User: The target is an OmpR/PhoB-type domain-containing protein from Alphaproteobacteria, and the binder is a nanobody of 116 residues.
Target sequence: MLQRTAFFLLGVLLERPTRVYSREQLLDRVWGHDSYVEERTVDVHIRRLRKELNGNDSQNLIRTVRGGGYSLDENT
Starting nanobody sequence: QVQLQESGGGLVQPGGSLRLSCAASGDTSSISLVGWYRQSPGKQRELVATISSLGTTAHVYSVKGRFTISRENAKNAWYLQMNSLKPEDTGVYYCHALIRNSPDSWGQGTQVTVSS

The predicted pose of the binder on its target:
């Protein structure tokens, strides 16, 4: 079961499918500008979201972009 | 609070169609994200399709082109149109809503069985 924060993260990615969101952008959108949450927390929630979204599927809905962040996969 | 009730499940032959409905009661204006999930016996619950409050959708690869998530204009109901059903689509289908300032809401599920 996904936690509430992971669902918010999914909602942000859905606003602009295929747009790459930096970890900072995701942190700001999901936890807010004044949060003391570190950027690596984004990676933890992305990992959780991938586990729930993919199940046993070999396709990933969320793409990691080296140096850039995360986006929904174009093939969704 | 928001409460969800799924309906429309049933037994259908391979290649058939079903339309699932998710009816919401309560403060539905606070719903920001809705999704359909399914759980097959012995497996984890998995996302099938999701729709944002802006109407943007995403479908997992295994159902793309066969299933379509949609929303009623009044924002009180969501649908999953399931076409070209396969035995592997068998499972319990759940509606999920992400709600501002409230815990997430899940329906009780509706059984979909695809069998010849």
């Amino acid at each position: 079961m996904l936690q509430r924060t992971a669902f918010f993260l999914l909602g942000v990615l859905l606003e602009r499918p295929t747009r790459v969101y930096s970890r900072e952008q995701l942190l700001d959108r999901v936890w807010g500008h004044d949060s003391y949450v570190e950027e690596r927390t984004v990676d933890v929630h992305i990992r959780r979201l991938r586990k729930e979204l993919n199940g046993n599927d070999s396709q990933n809905l969320i793409r990691t972009v080296r140096g850039g962040g995360y986006s929904l996969d174009e093939n969704t | 609070q928001v409460q969800l009730q799924e309906s429309g499940g049933g037994l259908v032959q391979p290649g058939g169609s079903l339309r699932l409905s998710c009816a919401a009661s309560g403060d539905t204006s606070s719903i920001s994200l809705v999704g359909w999930y399914r759980q097959s016996p012995g497996k984890q619950r998995e996302l099938v399709a999701t729709i944002s409050s802006l109407g943007t959708t995403a479908h997992v690869y295994s159902v793309k082109g066969r299933f379509t998530i949609s929303r009623e204009n009044a924002k009180n109901a969501w649908y999953l149109q399931m076409n070209s059903l396969k035995p592997e689509d068998t499972g319990v289908y759940y509606c999920h809503a992400l709600i501002r300032n409230s815990p997430d809401s899940w329906g009780q599920g509706t059984q979909v069985t695809v069998s010849s």
Where on the target does the nanobody sit?

Model: Mostly on a helix near the start of the target, around its Arg4, Phe7, Phe8, Leu10, Gly11, Leu14 and Glu15, with nearby loops and Leu53 at the edge. Both chains are numbered straight along the sequences shown, not by an antibody scheme. Every structure and every verdict on binding here is computed; none of it has been measured.

In the starting model, Leu33 in the nanobody's CDR1 lies against the target's Leu10 and Gly11. From CDR2, Thr50 meets the target's Leu14 and Thr56 meets its Pro17. In CDR3, His96 and Leu98 cover the target's phenylalanines, the backbones of Ile99 and Ser102 hydrogen-bond to its Arg4, and Asp104 forms a salt bridge with that same arginine. Framework residues Tyr37 and Leu47 reach the target's Phe7 and Leu53.

User: Take Leu33Arg/His96Phe first. One substitution is in CDR1, the other in CDR3. What happens?

Model: The pair is predicted to be damaging, so the starting nanobody remains the working design. Leu33 had been resting on the target's Leu10 and Gly11, and His96 on its Phe7. The variant's model is too uncertain to show what replaces those contacts. A likely problem is the positive charge that Arg33 brings to a greasy patch, but the two substitutions were not separated.

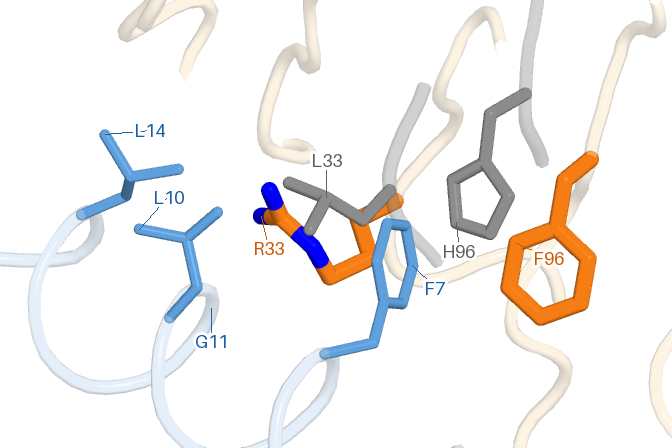
Close-up of Leu33Arg/His96Phe, with the old side chains in gray, the new ones in orange and the target's Phe7, Leu10, Gly11 and Leu14 in blue. Dashes in these pictures mark polar contacts in a single prediction; the text goes by what most predictions agree on, which may be fewer bonds.

User: What about Asp104Asn, near the end of CDR3?

Model: Computed binding goes down, and the substitution is not kept. Asp104 had paired its negative charge with the target's Arg4. Asn is neutral and no longer than Asp, so it probably gives up that pairing without gaining any reach in return. No trustworthy contacts can be read for the new side chain.

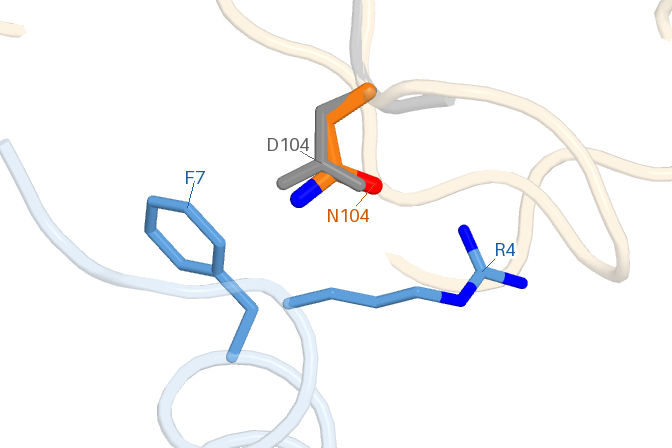
Close-up of Asp104Asn, laid onto the earlier design's pose, with the target's Arg4 and Phe7.

User: Now two changes in CDR2: Thr56Glu/His59Asn.

Model: This variant is predicted to be deleterious, and the working design stays as it was. Thr56 had sat against the target's Pro17, while His59 made only glancing contact with its Leu61 and Thr76. The prediction doesn't settle on a reliable placement for either replacement. Glu56 may suffer from bringing a negative charge close to the target's own Glu15, though His59Asn could share the blame.

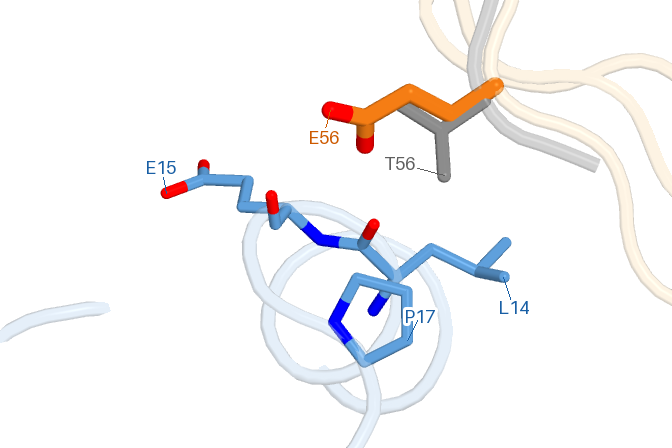
Close-up of Thr56Glu, laid onto the earlier design's pose, with the target's Leu14, Glu15 and Pro17.

User: Staying in CDR2, how does Ser52Gly do?

Model: It is predicted to be advantageous, and Gly52 is carried forward into the working design. The contacts say little about why: Ser52 had no lasting contact with the target, and Gly52 merely grazes its Leu14. Perhaps losing a small polar side chain beside that leucine helps, but this is a guess.

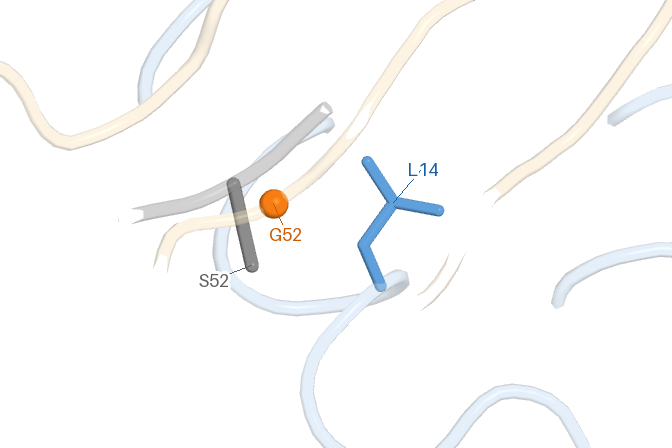
Close-up of Ser52Gly beside the target's Leu14.

User: Then consider the opposite in size at that position, Gly52Tyr.

Model: That is predicted to be severely damaging, so Gly52 stays. The glycine had touched the target's Leu14 only lightly, and the model with Tyr52 is too unsure for its contacts to be read. The likely reason is bulk: a large aromatic side chain may not fit where the loop runs close to the helix.

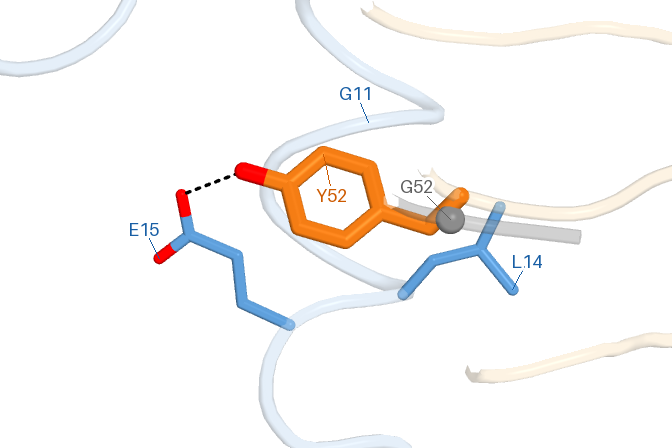
Close-up of Gly52Tyr with the target's Gly11, Leu14 and Glu15.

User: In CDR3, what does Leu98Ile do? The two side chains are the same size and equally greasy.

Model: Even so, computed binding goes down, and Leu98 is retained. Both residues lie against the target's Arg4, Phe7 and Phe8, so the direct contacts don't explain the loss. Elsewhere, Leu33 loses its contact with the target's Leu10, while the nanobody's Arg45 and Asp104 pick up contacts with the target's Met1 and Arg4. The different branching of Ile may fit less well, but that is only an inference.

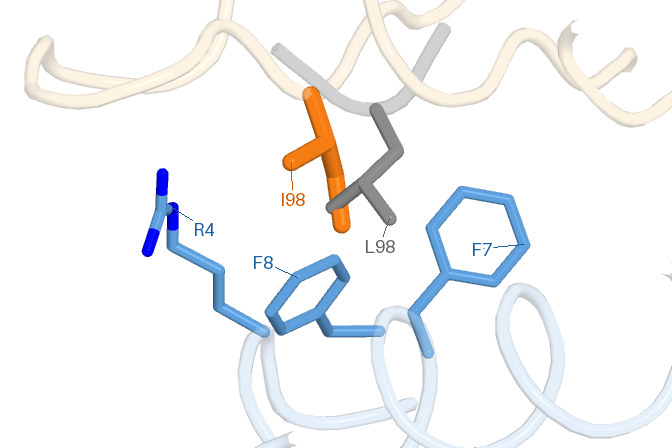
Close-up of Leu98Ile with the target's Arg4, Phe7 and Phe8.

User: Back to position 104, this time with Asp104Gln.

Model: This one is predicted to be neutral, and the working design keeps Asp104. The salt bridge to the target's Arg4 disappears, but Gln104 lies against both Arg4 and Phe7. Gln is longer than Asn, so its extra reach may make up for the missing charge.

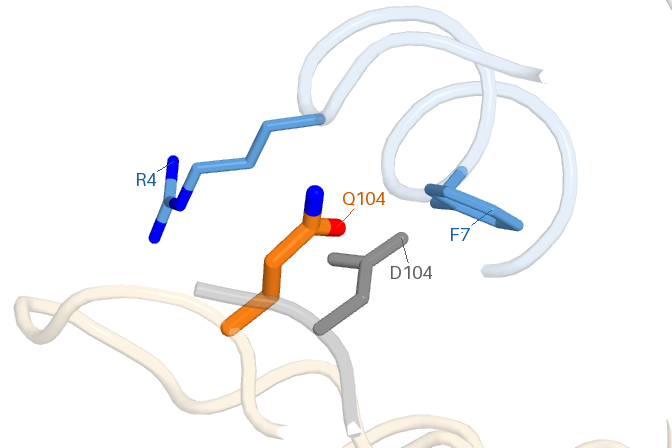
Close-up of Asp104Gln with the target's Arg4 and Phe7.

User: Next is a pair, Leu33Val in CDR1 with Asn101Leu in CDR3.

Model: Together they are predicted to be damaging, and neither is adopted. Leu33 had rested on the target's Leu10; the shorter Val33 meets Gly11 instead. Asn101 had brushed the target's Arg4, and Leu101 has no lasting contact at all. Asp104 now also lies against Arg4, which evidently doesn't compensate. Val33 probably fills the greasy patch less well, but the variant can't say how much each substitution costs.

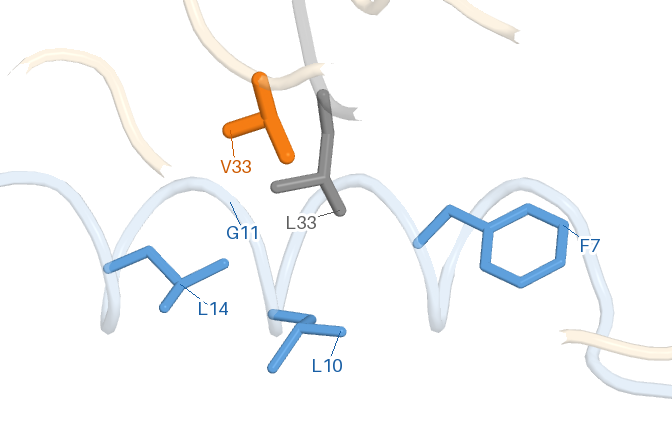
Close-up of Leu33Val with the target's Phe7, Leu10, Gly11 and Leu14.

User: And Ala58Ser in CDR2? It adds just one hydroxyl group.

Model: The predicted effect is strongly deleterious, so Ala58 remains. That alanine had been in slight contact with the target's Leu14, Leu61 and Thr76. With Ser58 the binding pose becomes too uncertain to interpret. A polar group facing mostly greasy neighbors is a plausible cause, although the size of the drop is more than such light contacts would suggest.

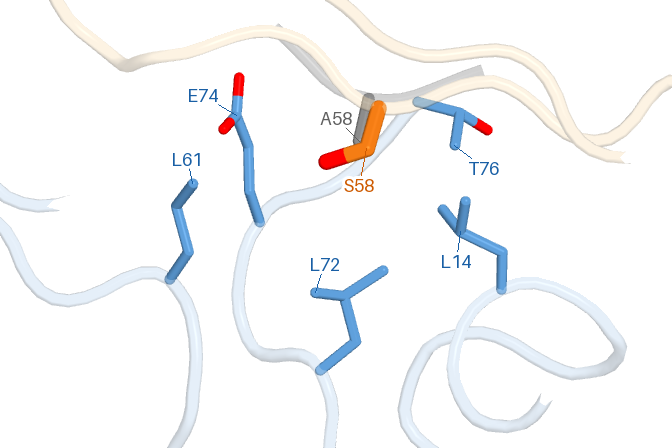
Close-up of Ala58Ser with the target's Leu14, Leu61, Leu72, Glu74 and Thr76.

User: What if CDR1 carries a negative charge instead, through Leu33Glu alone?

Model: Computed binding goes down sharply, and Leu33 stays in place. Leu33 had been lying against the target's Leu10, and no dependable contact can be assigned to Glu33. Putting a charged side chain against a greasy surface is the likely fault. Here the substitution stands alone, so the loss belongs to position 33.

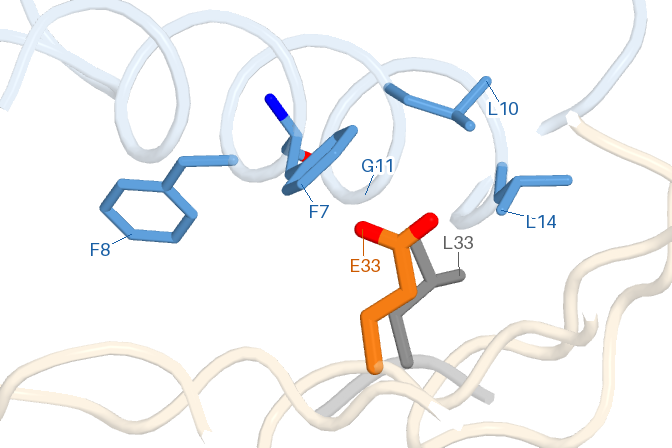
Close-up of Leu33Glu with the target's Phe7, Phe8, Leu10, Gly11 and Leu14.

User: Position 56 again, now as Thr56Asn.

Model: This substitution is predicted to be beneficial, and Asn56 joins Gly52 in the working design. Thr56 had sat against the target's Leu14 and Pro17. The Asn56 side chain keeps the contact with Pro17 and hydrogen-bonds to the target's backbone at Leu14 and Glu15. Nearby, the nanobody's Tyr37, Leu54 and Tyr61 gain contacts with the target's Leu53, Glu15 and Asn75 respectively. A neutral polar side chain seems to suit this exposed stretch of backbone.

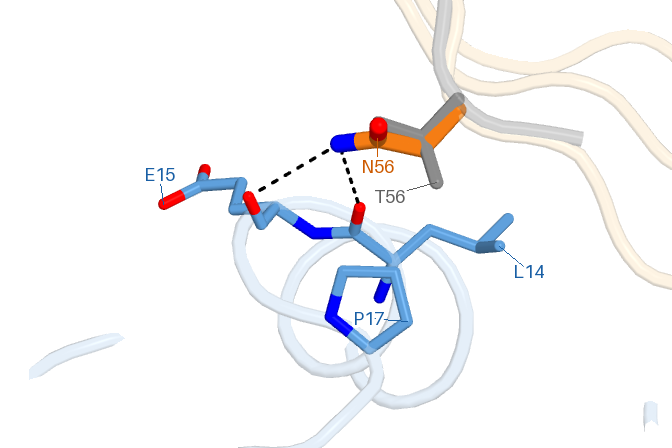
Close-up of Thr56Asn with the target's Leu14, Glu15 and Pro17.

User: Now Asn56Ala/Leu98Asp, which touches both CDR2 and CDR3.

Model: The double variant is predicted to be severely damaging, and both original residues are kept. Asn56 had supplied the hydrogen bonds to the target's backbone, and Leu98 had covered its Arg4, Phe7 and Phe8. The new model is too doubtful to show any replacement contacts. Ala56 has no polar side chain to make those bonds, and Asp98 sets a charge against two phenylalanines; either could be responsible.

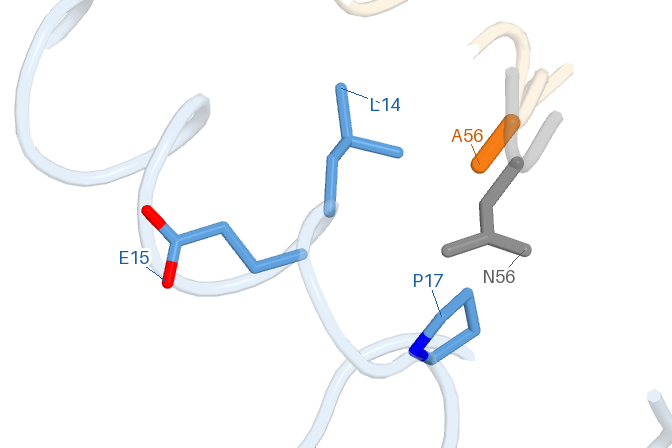
Close-up of Asn56Ala with the target's Leu14, Glu15 and Pro17.

User: How about Gly52Leu with Asn101Gly?

Model: Predicted binding gets worse, so the working design is unchanged. Leu52 does gain contact, reaching the target's Gly11, Leu14 and Glu15 where Gly52 had only grazed Leu14, and Asn56 now meets Leu14 as well. Position 101 still just brushes Arg4. But Leu54 loses the target's Glu15, and Tyr61 loses a hydrogen bond to Asp73 and its contact with Asn75. The bulk of Leu52 may disturb its neighbors, though Asn101Gly can't be excluded as a cause.

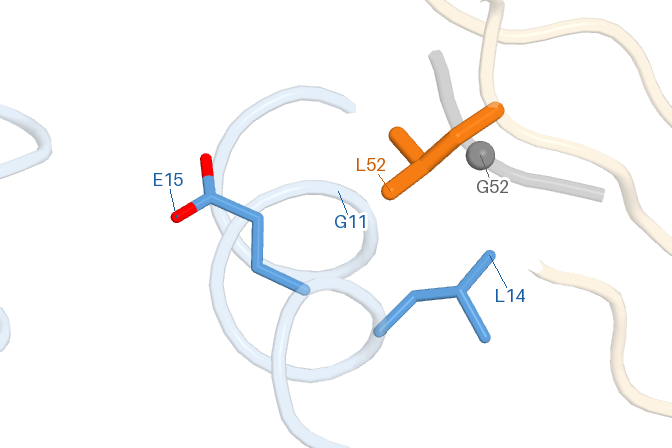
Close-up of Gly52Leu with the target's Gly11, Leu14 and Glu15.

User: Then Ala58Leu/Ile99Pro, one change in CDR2 and one in CDR3.

Model: The pair is predicted to be advantageous, and both substitutions enter the working design. Ala58 had touched the target only lightly, whereas Leu58 settles against its Leu72. Pro99 keeps the backbone hydrogen bond to the target's Arg4 that Ile99 had made. The backbone of Tyr61 gains a hydrogen bond to the target's Gln59, while Asp104 loses its salt bridge with Arg4. Greasy contact from Leu58 is the clearest gain, but the share due to Pro99 is unknown.

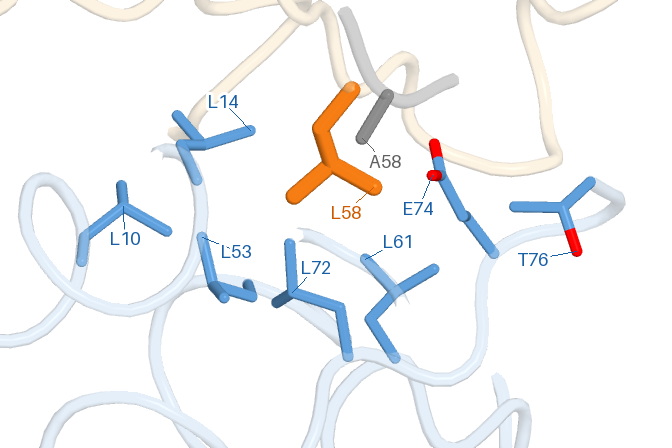
Close-up of Ala58Leu with the target's Leu10, Leu14, Leu53, Leu61, Leu72, Glu74 and Thr76.

User: What does Pro103Ile do, further along CDR3?

Model: It is predicted to be tolerated, with no real change, and Pro103 is kept. The proline had only skimmed the target's Arg4; Ile103 lies against Met1 instead. One greasy contact at the edge seems to add little.

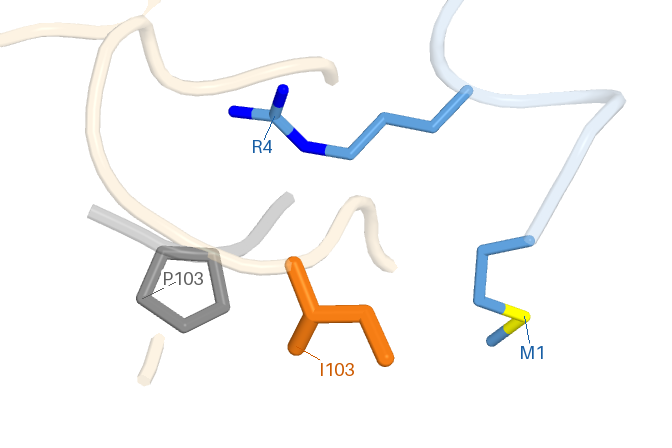
Close-up of Pro103Ile with the target's Met1 and Arg4.

User: Does Asp104Gln behave differently in this newer background?

Model: No, it is again predicted to be neutral, and Asp104 stays. By now Asp104 has no salt bridge to lose, just light contact with the target's Arg4 and Phe7. Gln104 rests against Phe7. One modest contact appears to be exchanged for another.

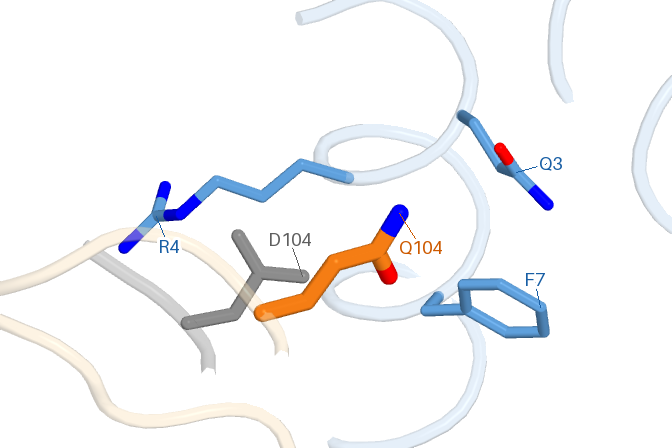
Close-up of Asp104Gln in the newer background, with the target's Gln3, Arg4 and Phe7.

User: And Thr57Ser in CDR2?

Model: Computed binding holds level, so Thr57 remains. Thr57 had barely met the target's Leu14, and Ser57 is in similarly faint contact with Leu14 and Thr76. Both side chains are small and carry a hydroxyl, so a matching result is unsurprising.

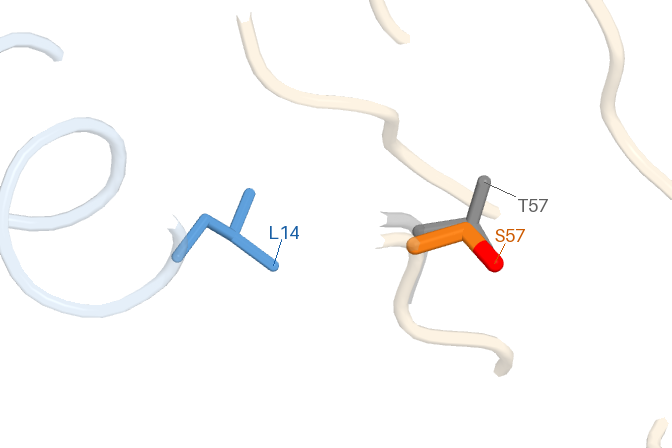
Close-up of Thr57Ser beside the target's Leu14.

User: What about Leu54Tyr, also in CDR2?

Model: That makes no clear difference to predicted binding, and Leu54 is retained. Both the leucine and the tyrosine lie against the target's Glu15. The position seems to accept either a greasy or an aromatic side chain.

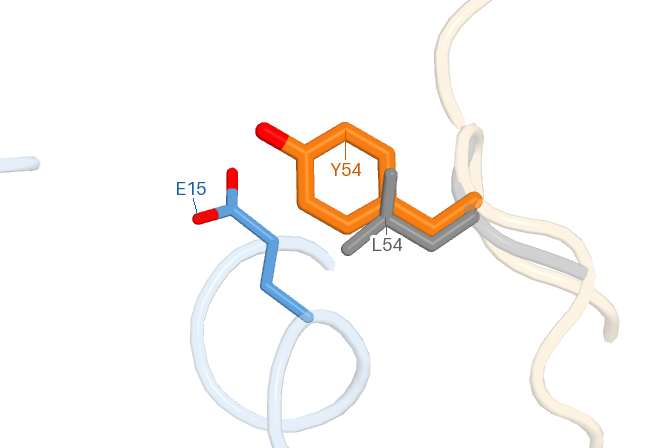
Close-up of Leu54Tyr beside the target's Glu15.

User: Which design comes out ahead overall?

Model: The one carrying Ser52Gly/Thr56Asn/Ala58Leu/Ile99Pro. It is predicted to bind far better than the starting nanobody, although its modelled interface earns only moderate confidence.
Final nanobody sequence: QVQLQESGGGLVQPGGSLRLSCAASGDTSSISLVGWYRQSPGKQRELVATIGSLGNTLHVYSVKGRFTISRENAKNAWYLQMNSLKPEDTGVYYCHALPRNSPDSWGQGTQVTVSS

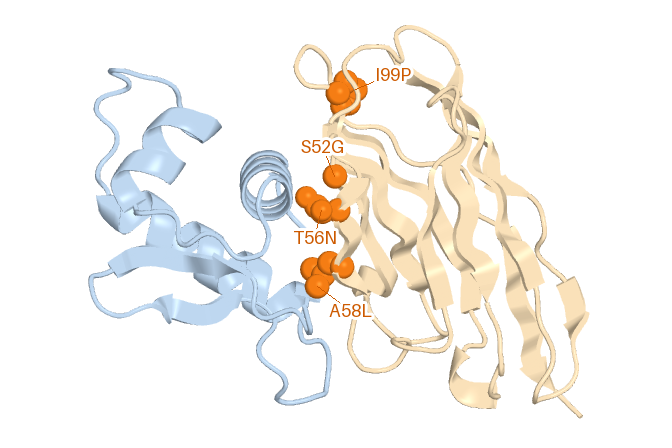
The whole final complex, with the target in pale blue, the nanobody in pale orange and the side chains that differ from the start as orange spheres.

User: So what does this target want from a binder?

Model: The predictions favor a greasy core over the helix, framed by a few well-placed polar contacts. At position 33, Leu suits the target's Phe7 and Leu10. Glu there is strongly disfavored by itself, and Arg and Val also did worse, though each came with a second change. At position 98, Leu covers the target's Arg4, Phe7 and Phe8, and even Ile is predicted to be worse. Tyr37, His96 and Trp106 also lie against Phe7 in the final model, but no substitution tests any of them alone.

CDR2 calls for more variety. Position 52 favors Gly: Ser is weaker, Tyr far worse, and Leu worse in a pair. Position 56 favors Asn, whose side chain can hydrogen-bond to the target's backbone at Leu14 and Glu15. Glu and Ala were both disfavored there, but only in combinations. Position 58 should avoid a polar Ser; Leu looks promising against the target's Leu72, with the caution that it arrived together with Pro99.

Around the target's Arg4, the backbone hydrogen bonds from positions 99 and 102 persist in the final model. The salt bridge from Asp104 looks dispensable, since Gln is neutral in two backgrounds, yet Asn was worse in the starting one. Positions 54, 57 and 103 tolerated the single swaps tried. The main things to avoid are charge at 33, bulk at 52 and a polar side chain at 58.